# Minibinder mutations against an EF1B exchange domain

The target is a protein containing the guanine nucleotide exchange domain of the translation elongation factor EF1B beta/delta subunit.

Target sequence: MICVGHVVVKYKVTLDQPEDGSPDYEGIASVISDFEEVQEVEVKPLAFGMMYIEVQAVLGEGEGIVDGFEDKVKQVDDLVGQIEALEMGRL

Starting minibinder, 67 residues: NFRSLSRREKRAVIDTHILLARNIIRLLRRMERAGLKSAGSRAEYREGVAELIRTLIAIAIMKRAAQ

Folding the sequences together gives this model.
């Protein structure tokens, strides 16, 4: 499939640690996986028993589209703390 | 390689490590409140302290490299 004018971005989504218990990594990942832009999500080990959410998305190259998607991901849960683009490739 | 990242990308990496450091501190305080009663819990606590130190050192190195 040729997606003219799109990029594939792999994101690392790092969560805050709640006061009690652990973040609901799988629940947050599930919400992110339902976005139209998102191809795959995977919960991966980070450090000291913490996990992060890896998100692969296909986004348009228009101004503000990437920022808008990242903002949408940040709004999924109060515990979403940081989002970091790891890889970016043009389709 | 950190040095080849853009200013925005460098900031994101640093901020992620700062978040990690804060999370480790919260987990260590939780272990302290639980009392560190077993050799297993004390070993886990020591590993958390080591991870915190490594994270703080990484932040310092990255901040200097980002100047």
């Amino acid at each position: 499939m040729i997606c003219v004018g799109h990029v594939v971005v792999k994101y690392k989504v790092t969560l805050d640690q709640p006061e009690d218990g652990s973040p609901d990594y799988e629940g947050i990942a599930s919400v992110i996986s339902d976005f139209e832009e998102v191809q795959e999500v995977e919960v991966k080990p980070l450090a000291f028993g913490m996990m992060y959410i890896e998100v692969q998305a296909v986004l348009g190259e228009g101004e503000g589209i990437v920022d808008g998607f990242e903002d949408k991901v940040k709004q999924v849960d109060d515990l979403v703390g940081q989002i970091e683009a790891l890889e970016m490739g043009r389709l | 390689n950190f040095r080849s990242l853009s200013r925005r990308e460098k900031r994101a990496v640093i901020d992620t490590h700062i978040l990690l450091a804060r999370n480790i501190i919260r987990l260590l305080r939780r272990m302290e409140r639980a009392g560190l009663k077993s050799a297993g819990s004390r070993a886990e606590y020591r590993e958390g302290v080591a991870e915190l130190i490594r994270t703080l050192i990484a932040i310092a190195i990255m901040k200097r490299a980002a100047q």

The site on the target spans a strand and loop from Thr14 to Gly21, the segment from Leu46 to Met50, a strand from Gly81 to Glu84, and the helical residues Asp67 and Glu70.

Every structure, gain, loss and neutral result here is a computational estimate, not a measurement. Each round mutates the current lead, the best binder so far. Residues belong to the binder unless assigned to the target.

## Round 1: p.Val13Lys

Problem: Val13, in helix 1, only grazes target Glu84. How would lysine change the interaction?

Solution: It is predicted to strengthen it greatly, and this variant becomes the current lead. Lys13 lies against target Glu84 and forms a salt bridge with it, so added reach and complementary charge probably explain the gain.

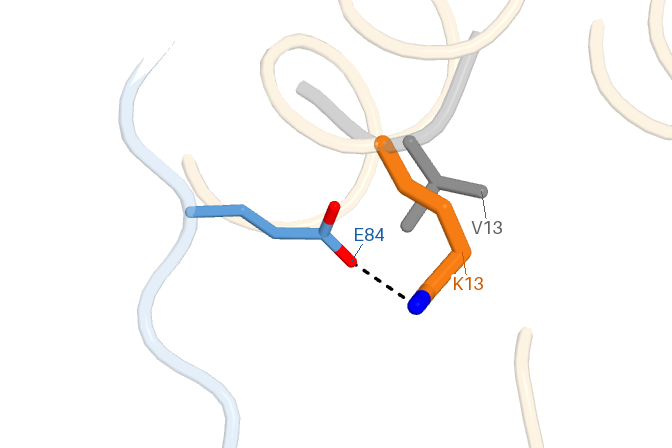
The p.Val13Lys mutation beside target Glu84, with the old side chain gray, the new one orange and the target residue blue. These views use one predicted model apiece and draw its polar contacts as dashes; some don't hold up in repeat predictions, and the text doesn't count them.

## Round 2: p.Arg26Pro

Problem: Arg26, in helix 1, forms a salt bridge with target Asp16 and a hydrogen bond to the backbone of target Gln17. Where does the proline variant land relative to the current lead?

Solution: Far below it, by prediction. Pro26 has no lasting target contact, and although hydrogen bonds appear elsewhere, Asn23 loses its bond to the backbone of target Leu15. Proline lacks a backbone NH and probably distorts the helix.

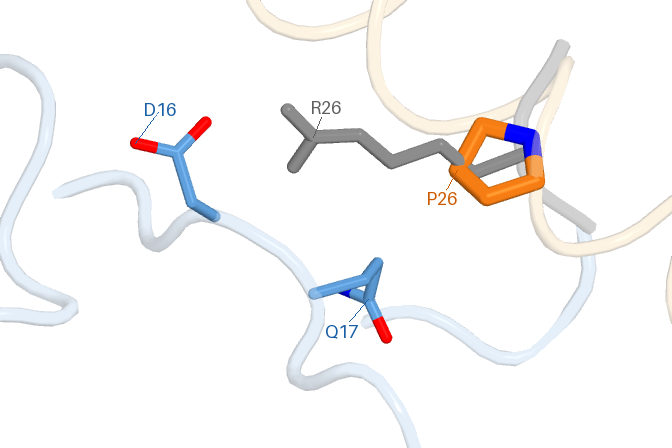
The p.Arg26Pro mutation with target Asp16 and Gln17.

## Round 3: p.Leu27Val

Problem: Leu27, in helix 1, nestles against target Gln17, Phe48 and Met50. Does the valine variant gain or lose affinity?

Solution: It loses predicted affinity. Val27 keeps target Gln17 and Phe48, but both it and Leu20 lose target Met50. Valine seems too short to fill this largely hydrophobic patch.

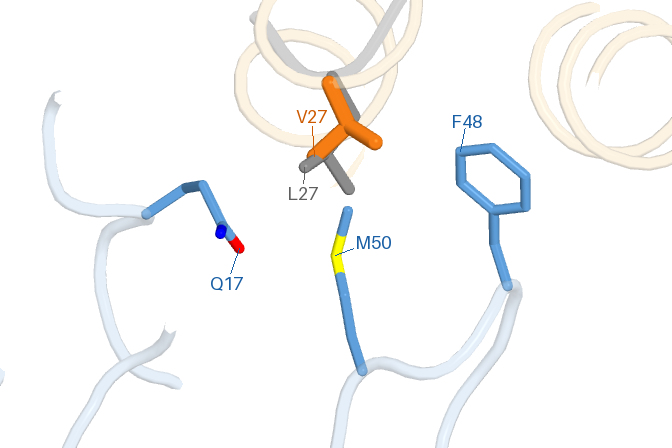
The p.Leu27Val mutation with target Gln17, Phe48 and Met50.

## Round 4: p.Leu27Tyr

Problem: The same Leu27, touching target Gln17, Phe48 and Met50, becomes tyrosine. Is binding tighter, looser or the same?

Solution: Much looser, as modelled. Tyr27 merely brushes target Phe48. Glu51 gains contact with that ring, but Thr16, Leu20 and Leu28 each lose packing. The rigid, bulky side chain probably cannot fit where leucine does.

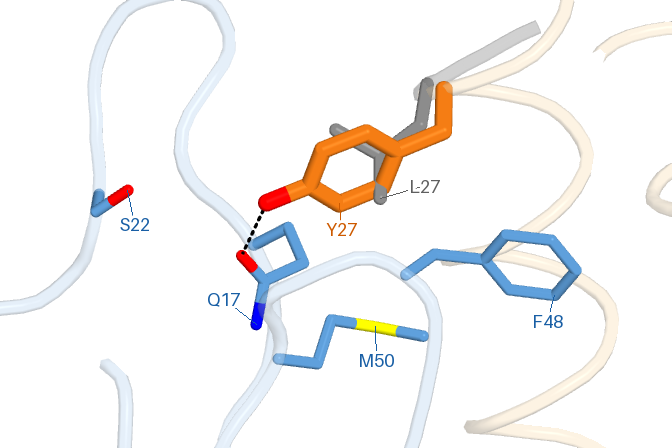
The p.Leu27Tyr mutation with target Gln17, Phe48 and Met50.

## Round 5: p.Lys13Ile

Problem: Lys13, in helix 1, pairs with the charge of target Glu84 and rests against it. How would isoleucine change the interaction?

Solution: It is expected to weaken it sharply. Ile13 hardly reaches target Glu84, much like the original valine. Hydrophobic bulk apparently cannot replace the salt bridge.

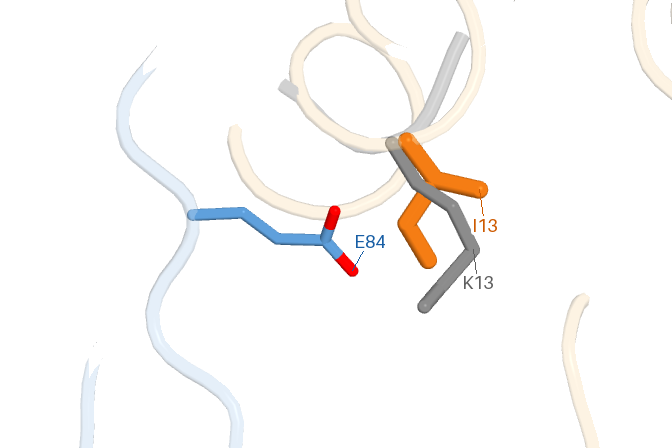
The p.Lys13Ile mutation with target Glu84.

## Round 6: p.Glu51Leu

Problem: Glu51, in helix 2, has only glancing contact with target Ala47. Where does the leucine variant land against the current lead?

Solution: Above it in the predictions, so Leu51 is carried forward with Lys13. Leucine settles against target Phe48, whose aromatic ring likely suits a nonpolar neighbor better than a carboxylate.

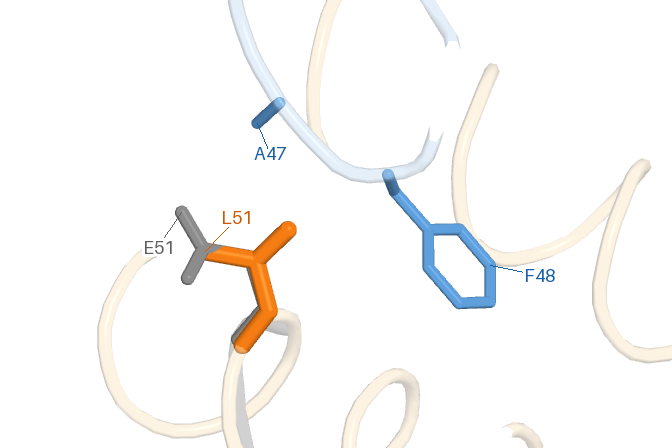
The p.Glu51Leu mutation with target Ala47 and Phe48.

## Round 7: p.Asn23Phe

Problem: Asn23, in helix 1, hydrogen-bonds to the backbone of target Leu15 and Gln17 and sits against target Asp16, Gln17 and Met50. Does the phenylalanine variant gain or lose affinity?

Solution: It loses a great deal of computed affinity. No reliable bound arrangement emerges, so its contacts are unknown. The ring cannot make asparagine's hydrogen bonds and may also crowd the site.

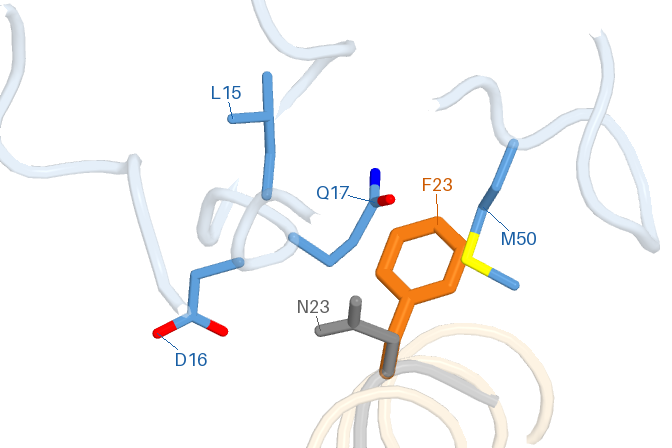
The p.Asn23Phe variant laid onto the current lead's pose, with target Leu15, Asp16, Gln17 and Met50.

## Round 8: p.Asn23Ser

Problem: Serine replaces Asn23, whose amide bonds to the target backbone at Leu15 and Gln17. What is the verdict: tighter, looser or the same?

Solution: Looser, by prediction. Ser23 still touches target Gln17 and Met50 but makes neither hydrogen bond. Polarity seems insufficient without the amide's reach and geometry.

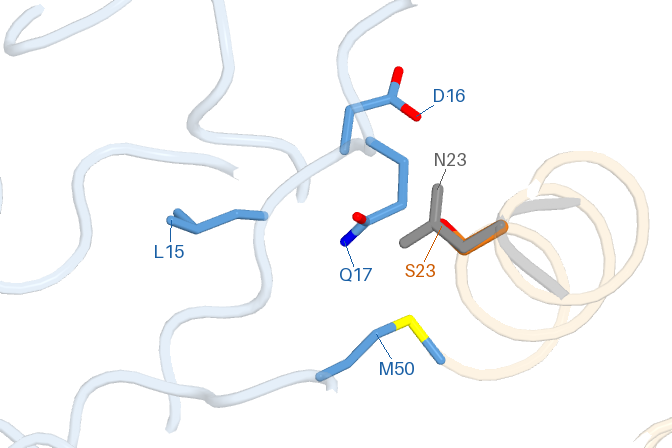
The p.Asn23Ser mutation with target Leu15, Asp16, Gln17 and Met50.

## Round 9: p.Leu19Met

Problem: Leu19, in helix 1, lies across target Thr14, Asp16, Gly81 and Gln82. How would methionine change the interaction?

Solution: It is predicted to weaken it. Met19 keeps those partners and adds target Leu15. Elsewhere, Lys13 and Ile24 gain packing while Asp15, Thr16 and Met31 lose some. The longer, more flexible side chain may unsettle the surrounding fit.

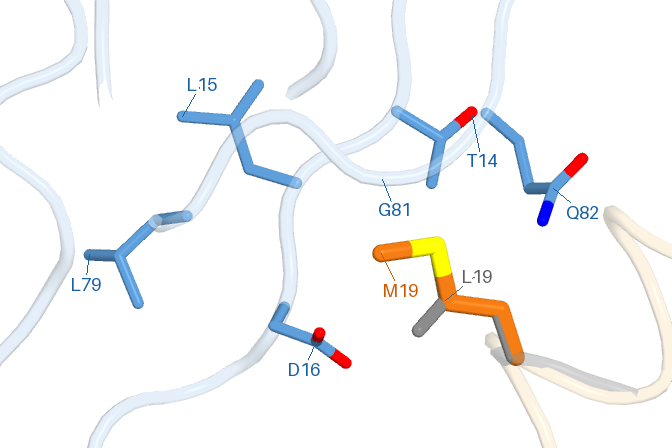
The p.Leu19Met mutation with target Thr14, Leu15, Asp16, Gly81 and Gln82.

## Round 10: p.Arg26Val

Problem: Arg26 reaches from helix 1 to the charge of target Asp16 and the backbone of target Gln17. Does the valine variant land above, below or level with the current lead?

Solution: On par, as computed, and Arg26 stays. Val26 gives up both polar interactions and leans on target Gln17. Those bonds thus look dispensable, suggesting that proline's penalty comes from its effect on the helix.

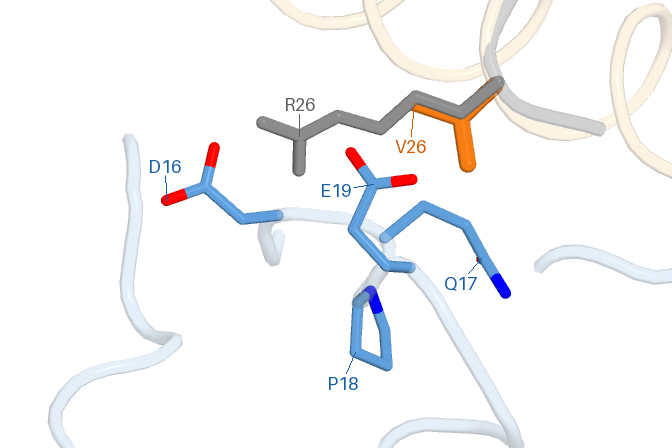
The p.Arg26Val mutation with target Asp16 through Glu19.

## Round 11: p.Gly48Ile

Problem: Binder Gly48, in helix 2, just skims target Phe48. Does the isoleucine variant gain or lose affinity?

Solution: It loses modelled affinity. Ile48 and Glu47 now meet target Phe48, but Leu27 loses target Gln17 and Phe48, and Asn23 loses target Met50. The added bulk may wedge the target away from helix 1.

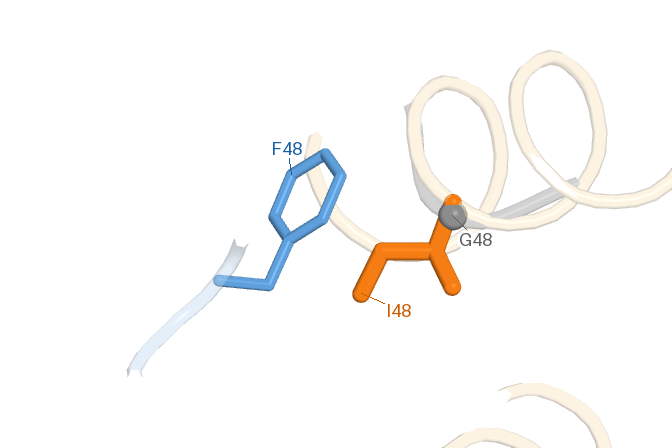
The p.Gly48Ile mutation with target Phe48.

## Round 12: p.Ala12Met

Problem: Ala12, in helix 1, lightly touches target Gln82, Ile83 and Glu84. With methionine, is binding tighter, looser or the same?

Solution: Predicted binding is looser. Met12 engages that strand no better, while packing disappears between Asp15 and target Gln82 and between Thr16 and target Glu84. A small residue probably lets the helix sit closer.

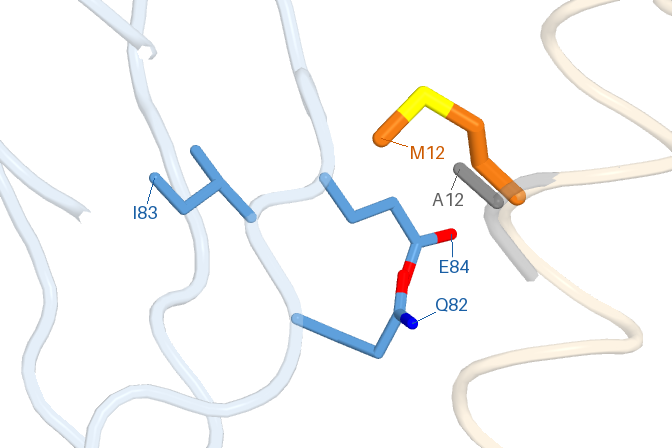
The p.Ala12Met mutation with target Gln82, Ile83 and Glu84.

## Round 13: p.Lys37Ser

Problem: Lys37, in a loop, has no persistent target contact. How would serine change the interaction?

Solution: The prediction is that it likely wouldn't, and the current lead stays. Ser37 also finds no partner, presumably because this position lies away from the interface.

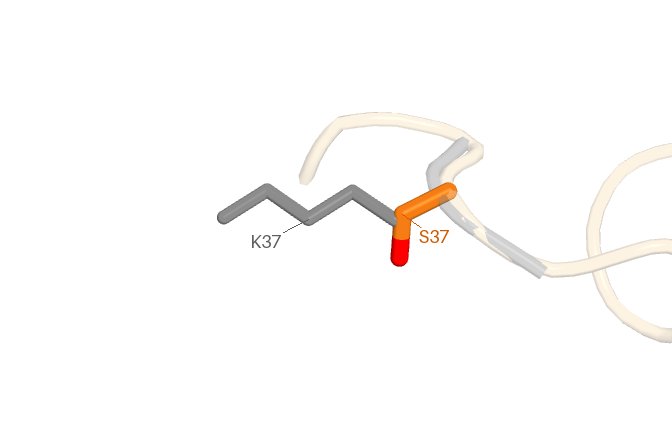
The p.Lys37Ser mutation, with no target residue near enough to draw.

## Round 14: p.Gly40Glu

Problem: Gly40, in helix 2, has no regular partner on the target. Where does the glutamate variant land relative to the current lead?

Solution: About level in the predictions, so Gly40 remains. Glu40 likewise makes no sustained contact, which probably explains the tolerance. Lys13 gains packing against target Glu84 without evident benefit.

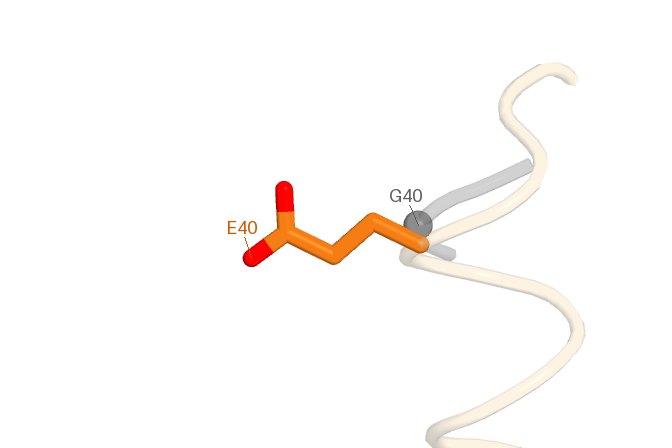
The p.Gly40Glu mutation, with no target residue close enough to show.

## Round 15: p.Glu44Arg

Problem: Glu44, in helix 2, rests against target Phe48. Does the arginine variant gain or lose affinity?

Solution: It gains predicted affinity and becomes the current lead. Arg44 keeps the contact and adds a hydrogen bond to the backbone of target Phe48, although Leu28 loses touch with that residue. Arginine can donate to a backbone carbonyl, which a carboxylate cannot, and this likely accounts for the gain.

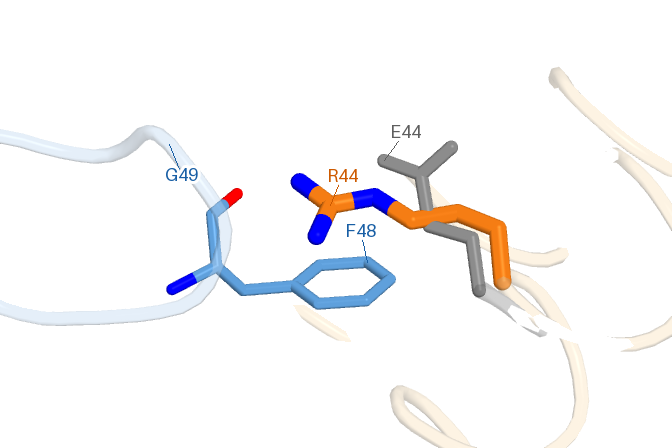
The p.Glu44Arg mutation with target Phe48 and Gly49.

## Round 16: p.Asn23His

Problem: Asn23, in helix 1, still bonds to the target backbone at Leu15 and Gln17, beside target Asp16 and Met50. Does histidine make binding tighter, looser or the same?

Solution: Far looser, as computed. The variant cannot be placed on the target with confidence. Histidine can form hydrogen bonds, but its ring probably has the wrong size and geometry to replace the amide.

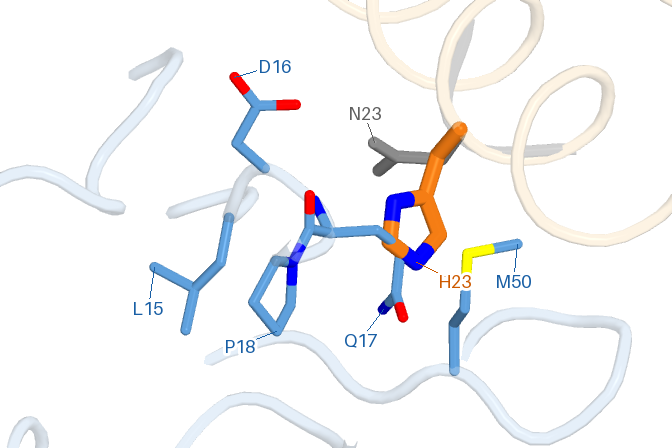
The p.Asn23His variant laid onto the current lead's pose, with target Leu15 through Pro18 and Met50.

## Round 17: p.Thr16Asn

Problem: Thr16, in helix 1, contacts target Thr14 and Glu84 and hydrogen-bonds to the latter. How would asparagine change the interaction?

Solution: It is expected to weaken it greatly. Asn16 hydrogen-bonds to target Thr14 instead and loses threonine's packing, while Asp15 loses target Gln82. Threonine's compact pairing of hydroxyl and methyl probably allows bonding and packing together.

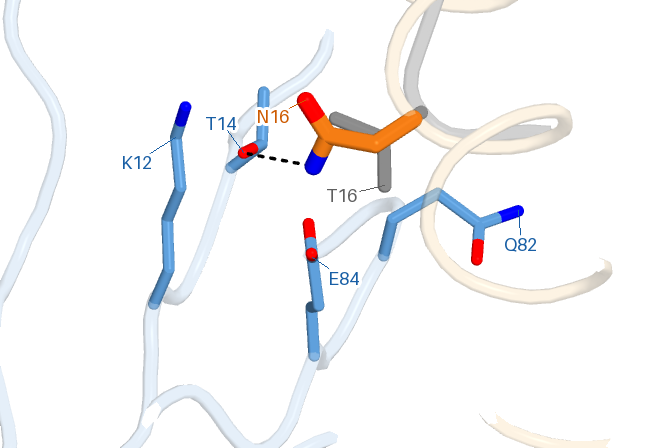
The p.Thr16Asn mutation with target Lys12, Thr14, Gln82 and Glu84.

## The final design

The best design overall is p.Val13Lys + p.Glu44Arg + p.Glu51Leu. It ranks far above the start, and its interface is predicted with confidence.

Final sequence: NFRSLSRREKRAKIDTHILLARNIIRLLRRMERAGLKSAGSRARYREGVALLIRTLIAIAIMKRAAQ

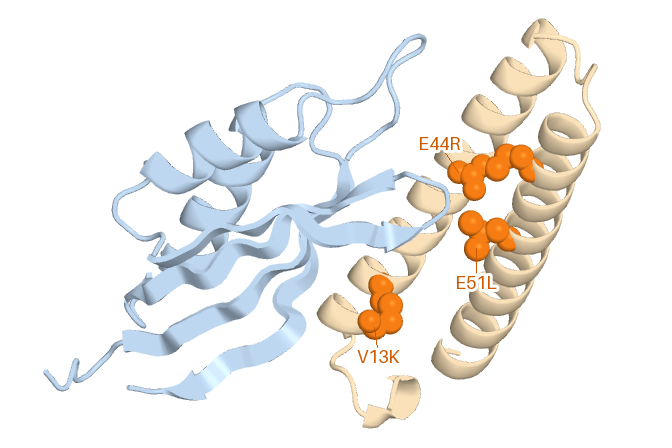
The final complex, with the target pale blue, the binder pale orange and side chains that differ from the start as orange spheres.

## What this target wants

Helix 1 carries most of the modelled interface. The predictions favor a positive Lys13 and a compact, hydrogen-bonding Thr16 at target Glu84, the Asn23 amide against the target backbone, and leucines at 19 and 27 for packing. Arg8 pairs with target Asp67 and Glu70, and Arg30 bonds to the target backbone at Pro18, Glu19 and Gly21, though neither arginine is varied here. From helix 2, target Phe48 appears to prefer a nonpolar Leu51 and a hydrogen-bond donor, Arg44.

The predictions tolerate valine at 26, serine at 37 and glutamate at 40. They argue against proline at 26, added bulk at 12 or 48, reshaping the leucines at 19 and 27, and giving up the polar interactions at 13, 16 and 23.